# Designing a minibinder for a Holdemania MarR regulator

The surface this binder covers, on a MarR family transcriptional regulator from Holdemania, is mostly helical. One part mixes methionines with polar and charged side chains, while another is a long stretch rich in aromatic residues, leucines and isoleucines. The binder, a helical protein of 90 residues, reaches across both.

Target sequence: MTGVNEQEIAQKMMRLAYDMRQRSEPRGRKKMTMNSRDMMILHGIIHLNPEGMIKMSQIKDHFHVSPAAVSQGIRSFEQQGWVERVILDSDRRSVYIRITEKGRALMQQKEQEFCDQLTAYFRYLGEDDSLALIRILERTIGYCQNLSGRCPKEN

Starting binder sequence: PIPSTVFAMAQAALNDGHPAGILVFLITALYVGIYFALLEKAKSEKDKEKVKKQFVKDFTKTIKELHDLGLMSEEAKNELIEKAEILAKQ

Structure prediction before any mutation:
Amino acid sequence: MTGVNEQEIAQKMMRLAYDMRQRSEPRGRKKMTMNSRDMMILHGIIHLNPEGMIKMSQIKDHFHVSPAAVSQGIRSFEQQGWVERVILDSDRRSVYIRITEKGRALMQQKEQEFCDQLTAYFRYLGEDDSLALIRILERTIGYCQNLSGRCPKEN
Amino acid sequence: PIPSTVFAMAQAALNDGHPAGILVFLITALYVGIYFALLEKAKSEKDKEKVKKQFVKDFTKTIKELHDLGLMSEEAKNELIEKAEILAKQ
């Protein structure tokens, strides 16, 4: 455990953290037209039901958000043409929310932008380093899991 | 298909537009991965609640520190903290 190589690695990691703190960059200003809560809800409308139609109550229950917050988000989506309200003859007491073609296209665009950023990063790393990163993350998760099962963490 | 809450967290970290967005994303992924691993290992509802509370506490502290270091916007910080609280309720 206390080999010279491991100590040198630990020191290098501490130096990287110090250098990063000293080189903090100005904050980026690129804003999405949609906040993270709205992104979560819209993503859920698409993926919780493959047909892209869901009851308002299912949205509230799944995300544990207040009825007011859900209603506000849906109203905003409707105003922007991303969703529409539907009342089915078979269930006239429920308000159904259906994703529109514009809403689905928006979500596909957001998902693609996310994937493009990750692809650019992994392309920069190269295949071997990208796979090693994933392996290291998995091993780190396992290490933390083992510590939890062996002894309490000090805090 | 990843949970919508996790997708929203990943998007908040990476699409903040900050140069450190990849770093924040990797840290977020690590915390979420550890969280699910500890939940899977938890044997009782009491243990699961302990894991949930500890996750929210530790993740929130780390995100605030990253923001204090200038590595993310205040908006991304608030979004990530909110989503961690939602994830722990699910």

Binder helix 1 sits against target residues including M39, M40, H43 and F114. Helix 2 follows the target from F114 to Q145, and helix 4 meets it around S36, R37 and F63.

Each candidate below makes a substitution in the reference, meaning the best design so far. All structures here are computed rather than measured, as is every gain, loss or lack of change.

1. What does I22E do in binder helix 2? Result: Predicted affinity is far lower, and the starting design remains the reference. Binder I22 rests against target Y121, whereas the glutamate version cannot be placed reliably on the target, so its contacts are unknown. A likely cause is that a charged group, which prefers water, replaces a hydrocarbon surface suited to the tyrosine ring.

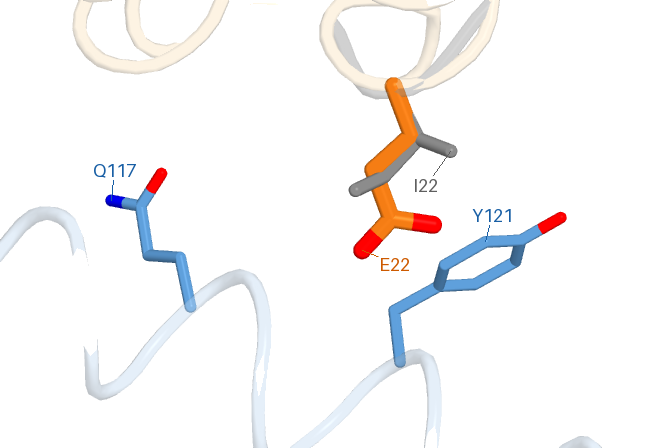
I22E laid onto the earlier design's pose near target Q117 and Y121, with the old side chain gray, the new one orange and target residues blue. Here and below, any dashes link polar atoms that lie close in one sampled model; some don't hold up in repeat predictions, and the text doesn't count them.

2. How does F7L fare in helix 1? Result: This candidate is dropped, with much lower predicted affinity. Binder F7 lies among target M39, H43, M107, E111 and F114, bridging segments far apart in sequence. No dependable bound arrangement emerges with leucine. It is still hydrophobic, but probably lacks the reach and flat face needed to fill this site.

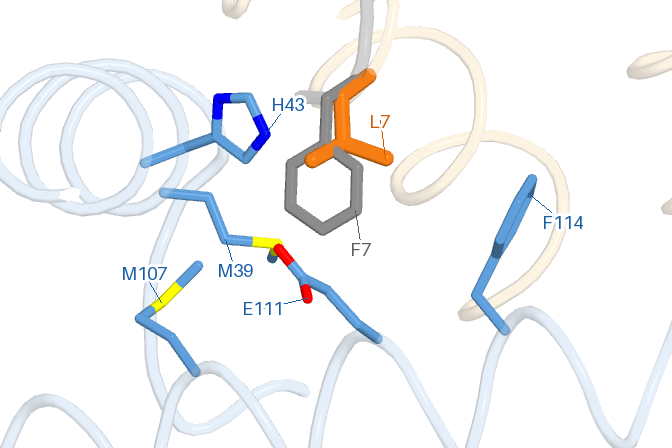
F7L with target M39, H43, M107, E111 and F114.

3. What follows from A10F, a turn further along helix 1? Result: Predicted affinity is higher, making this the new reference. Both side chains touch target F114, but a phenyl ring offers much more surface than a methyl group, which may explain the gain. Next door, binder Q11 leaves target M39 and forms a hydrogen bond to the backbone of target K110.

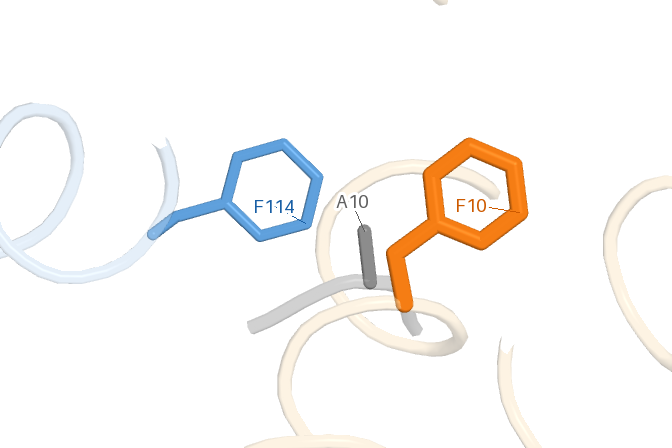
A10F beside target F114.

4. Does T5V, near the start of helix 1, make a difference? Result: Predicted affinity is about the same, so threonine stays. Valine has a similar shape, with a methyl in place of the hydroxyl, and either residue sits against target M40. The hydrogen bond from binder Q11 to target K110 disappears without evident cost, suggesting that it was not the main benefit of A10F.

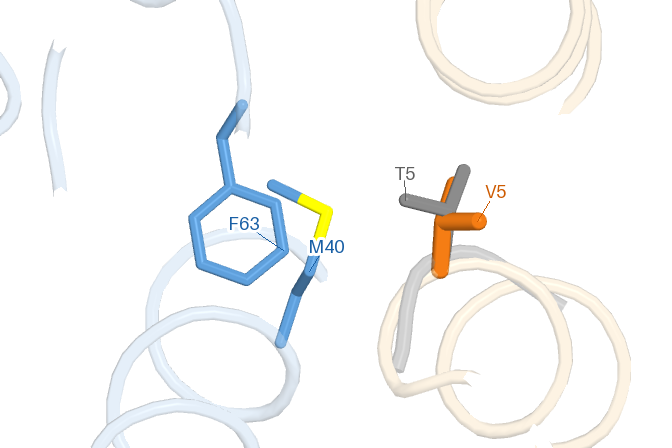
T5V with target M40 and F63.

5. What happens with K50G in helix 3? Result: The substitution leaves predicted affinity essentially unchanged and is not kept. Neither lysine nor glycine makes lasting contact with the target here. Glycine tends to destabilize helices, but any such penalty is not apparent in this comparison.

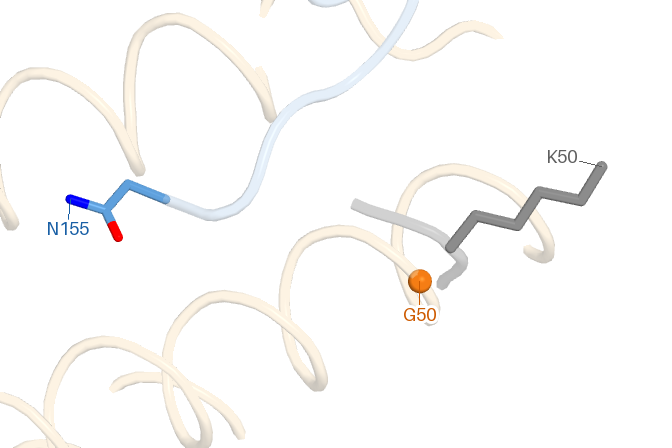
K50G shown with target N155.

6. What is the effect of F25W in helix 2? Result: Candidate and reference have similar predicted affinity, and the reference stands. Binder F25 touches target F114 and L118, while the bulkier tryptophan retains only L118. Neighboring binder L26 also loses contact with target L133. The site seems to accommodate a larger ring without profiting from it.

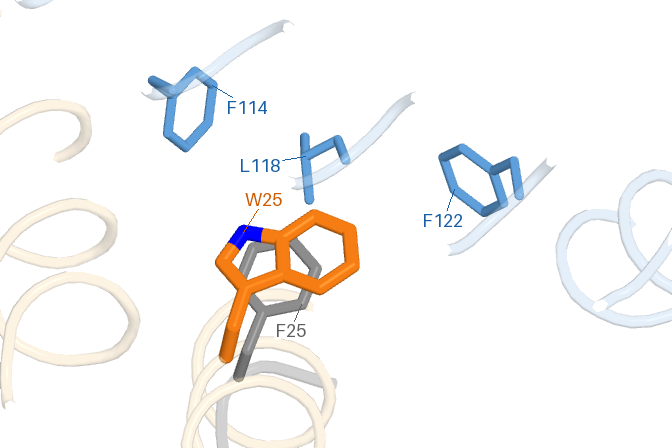
F25W with target F114, L118 and F122.

7. How does helix 1 respond to Q11Y? Result: Predicted affinity is higher, and Q11Y joins A10F in the reference. The glutamine touches target F114 and hydrogen bonds to the K110 backbone, whereas tyrosine settles against target M39. Binder A8 also gains contact with target S36, and binder E79 with target N35. Aromatic rings pair well with methionine's flexible, sulfur-containing side chain, a plausible source of the improvement.

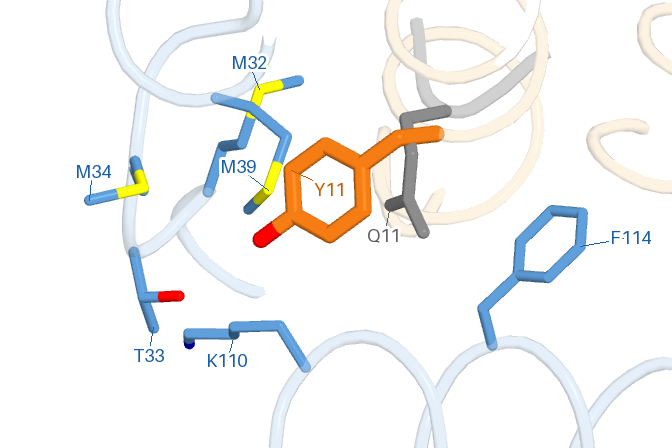
Q11Y with target M32, T33, M34, M39, K110 and F114.

8. What does E79F do in helix 4? Result: Predicted affinity is lower, so glutamate is retained. Binder E79 contacts target N35 and S36 and hydrogen bonds to the S36 backbone. Phenylalanine lies against S36 and R37, but its ring cannot make that bond. Target S36 also loses its contacts with binder A8 and K83, including a hydrogen bond to the lysine, although it gains binder Y11. A bulky nonpolar ring appears poorly matched to this polar patch.

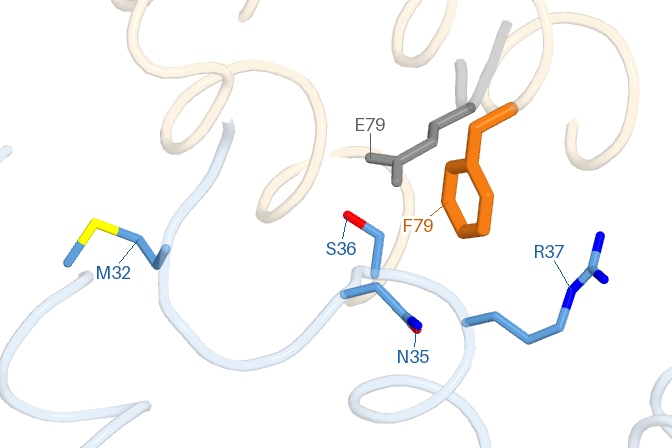
E79F with target M32, N35, S36 and R37.

9. What comes of L69T in helix 3? Result: There is no appreciable shift in predicted affinity, and the reference is unchanged. Binder L69 leans on target R21, which the shorter threonine only grazes. Elsewhere, binder Y11 picks up target S36 while binder E79 loses target N35. Close packing against R21 seems to contribute little.

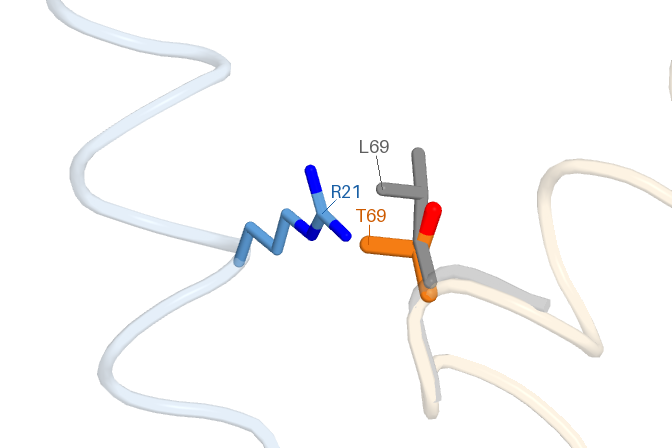
L69T beside target R21.

10. How does T5V behave now that the reference includes Y11? Result: Predicted affinity again holds level, and the substitution is set aside. Valine preserves the contact that threonine makes with target M40. In both backgrounds, the hydroxyl at this helix 1 position looks dispensable, with no advantage to removing it.

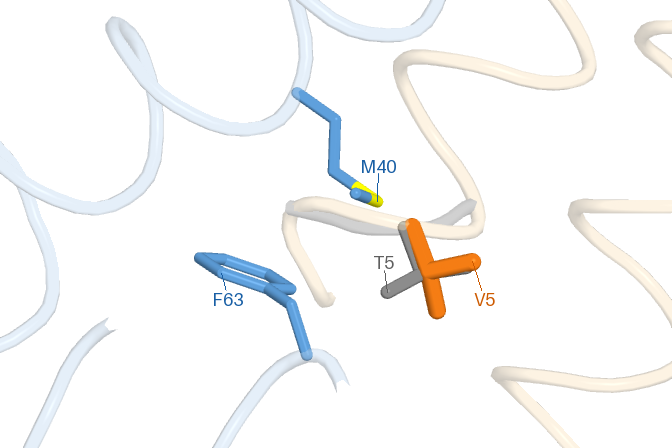
T5V shown alongside target M40 and F63.

11. What about L71F, in the loop after helix 3? Result: With predicted affinity roughly unchanged, leucine stays. Binder L71 only brushes target M20 and S24, while phenylalanine sits against both and reaches R21 too. Binder Y11 again gains target S36, and binder E79 loses target N35. The contacts do not explain why the fuller packing brings no benefit.

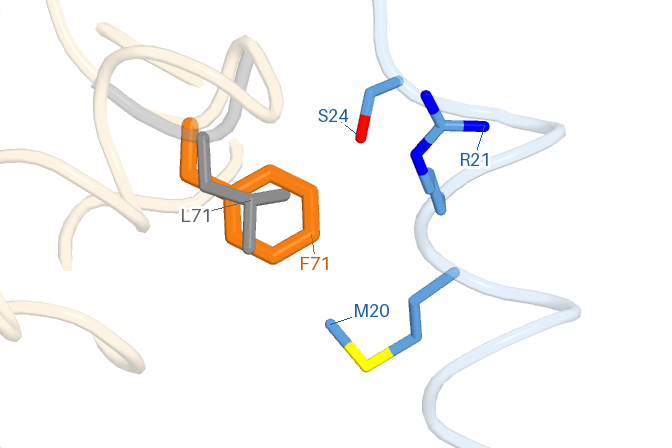
L71F with target M20, R21 and S24.

12. Does H18N, in the loop between helices 1 and 2, alter the picture? Result: The candidate is comparable to the reference in predicted affinity and is not adopted. Neither side chain engages the target consistently in this comparison, which may be why the exchange is tolerated. Binder E79 gains a hydrogen bond to target S36, to no evident advantage.

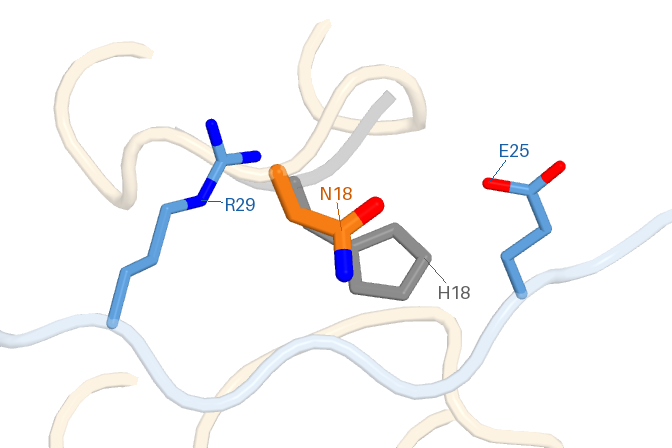
H18N with target E25 and R29.

13. How does F7Q play out in helix 1? Result: Predicted affinity is far lower, so F7 remains. In the reference, its ring contacts target M39, H43, E111 and F114, but the glutamine candidate yields no trustworthy model of the complex. With both a polar and an aliphatic replacement faring badly, the site appears to depend on the size and shape of the aromatic ring.

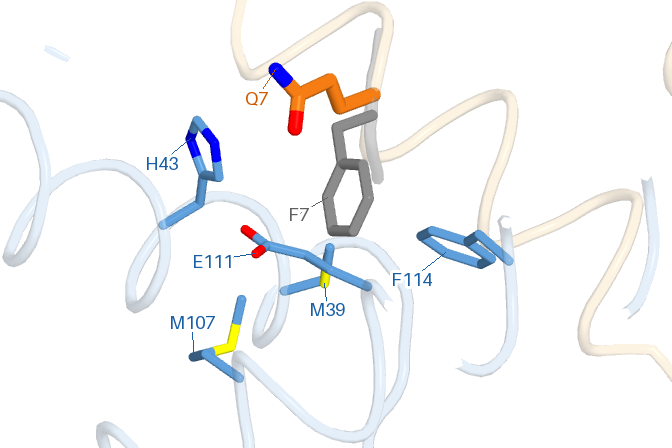
F7Q with target M39, H43, M107, E111 and F114.

14. What does F25H change in helix 2? Result: Predicted affinity stays about where it was, and phenylalanine is kept. The smaller, more polar histidine holds on to target F114 but gives up L118, the reverse of tryptophan. Binder F7 gains target M107 and binder Y11 gains target S36, while binder E79 loses target N35. Position 25 can apparently spare either of its contacts.

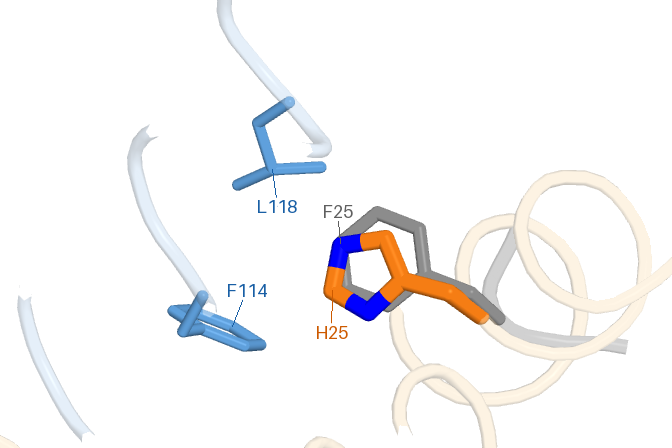
F25H with target F114 and L118.

15. What happens with E79Q in helix 4? Result: The effect on predicted affinity is neutral, leaving the reference in place. Glutamine still touches target S36 but loses N35, and the hydrogen bond moves from the backbone of S36 to that of R37. Binder A8 trades packing against S36 for a hydrogen bond from its own backbone, and binder K83 loses its bond to that serine. Read alongside E79F, this suggests that hydrogen bonding matters more than negative charge at position 79.

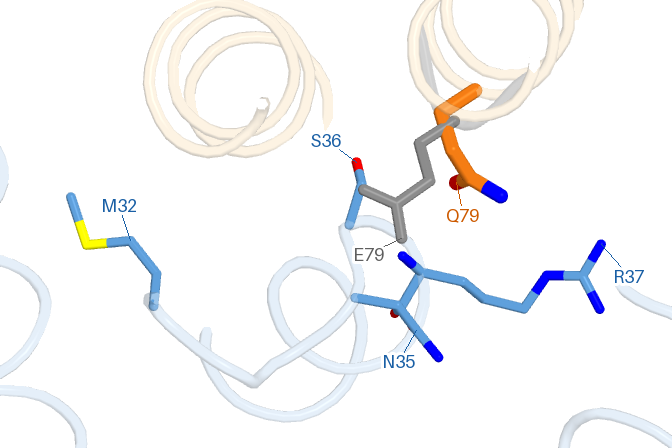
E79Q with target M32, N35, S36 and R37.

16. How does K83L fare, a turn along helix 4? Result: Predicted affinity is higher, and the candidate becomes the reference. Binder K83 hydrogen bonds to target S36 and lies against S36, R37 and M40, yet leucine only skims S36 and M40. Binder E79 now bonds to the S36 side chain instead of its backbone, binder I86 shifts from target F63 to V65, and binder Y11 gains S36. Binder N15 loses its hydrogen bond to target Q117. These contacts offer no clear explanation, though removing a positive charge near target R37 may help.

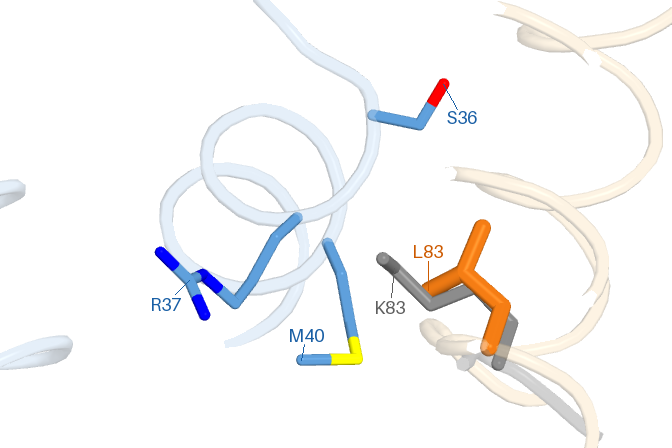
K83L with target S36, R37 and M40.

The best design overall carries A10F/Q11Y/K83L. Its predicted affinity is far higher than that of the starting binder, and its interface is modelled with confidence.

Final binder sequence: PIPSTVFAMFYAALNDGHPAGILVFLITALYVGIYFALLEKAKSEKDKEKVKKQFVKDFTKTIKELHDLGLMSEEAKNELIELAEILAKQ

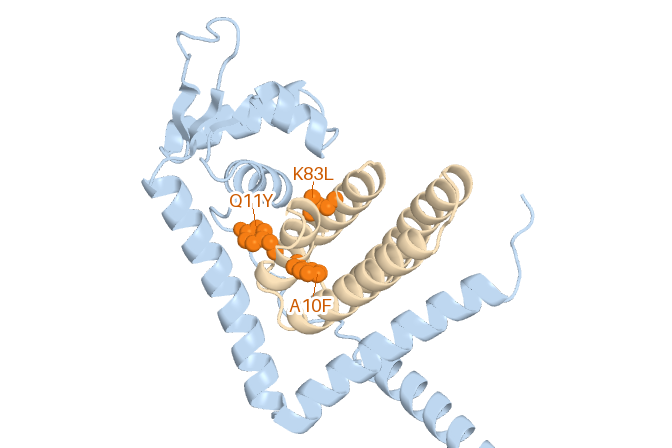
The whole final complex, with the target pale blue, the binder pale orange and the side chains that differ from the start as orange spheres.

For this target, the predictions favor an aromatic face on binder helix 1: F7 among target M39, H43, M107 and E111, F10 against target F114, and Y11 against target M39. In the final model, Y11 also hydrogen bonds to the backbone of target M34. On helix 2, they favor hydrophobic I22 against target Y121, while position 25 accepts several kinds of ring. Binder L26, L30 and I34 extend that hydrophobic strip, although their contributions are untested.

On helix 4, the predictions favor glutamate or glutamine at position 79, where either can hydrogen bond to the target, and leucine over lysine at 83. The substitutions tried at binder positions 5, 18, 50, 69 and 71 offer little. The changes to avoid, by these estimates, are giving up the ring at 7, introducing a negative charge at 22, and placing a bulky nonpolar side chain at 79.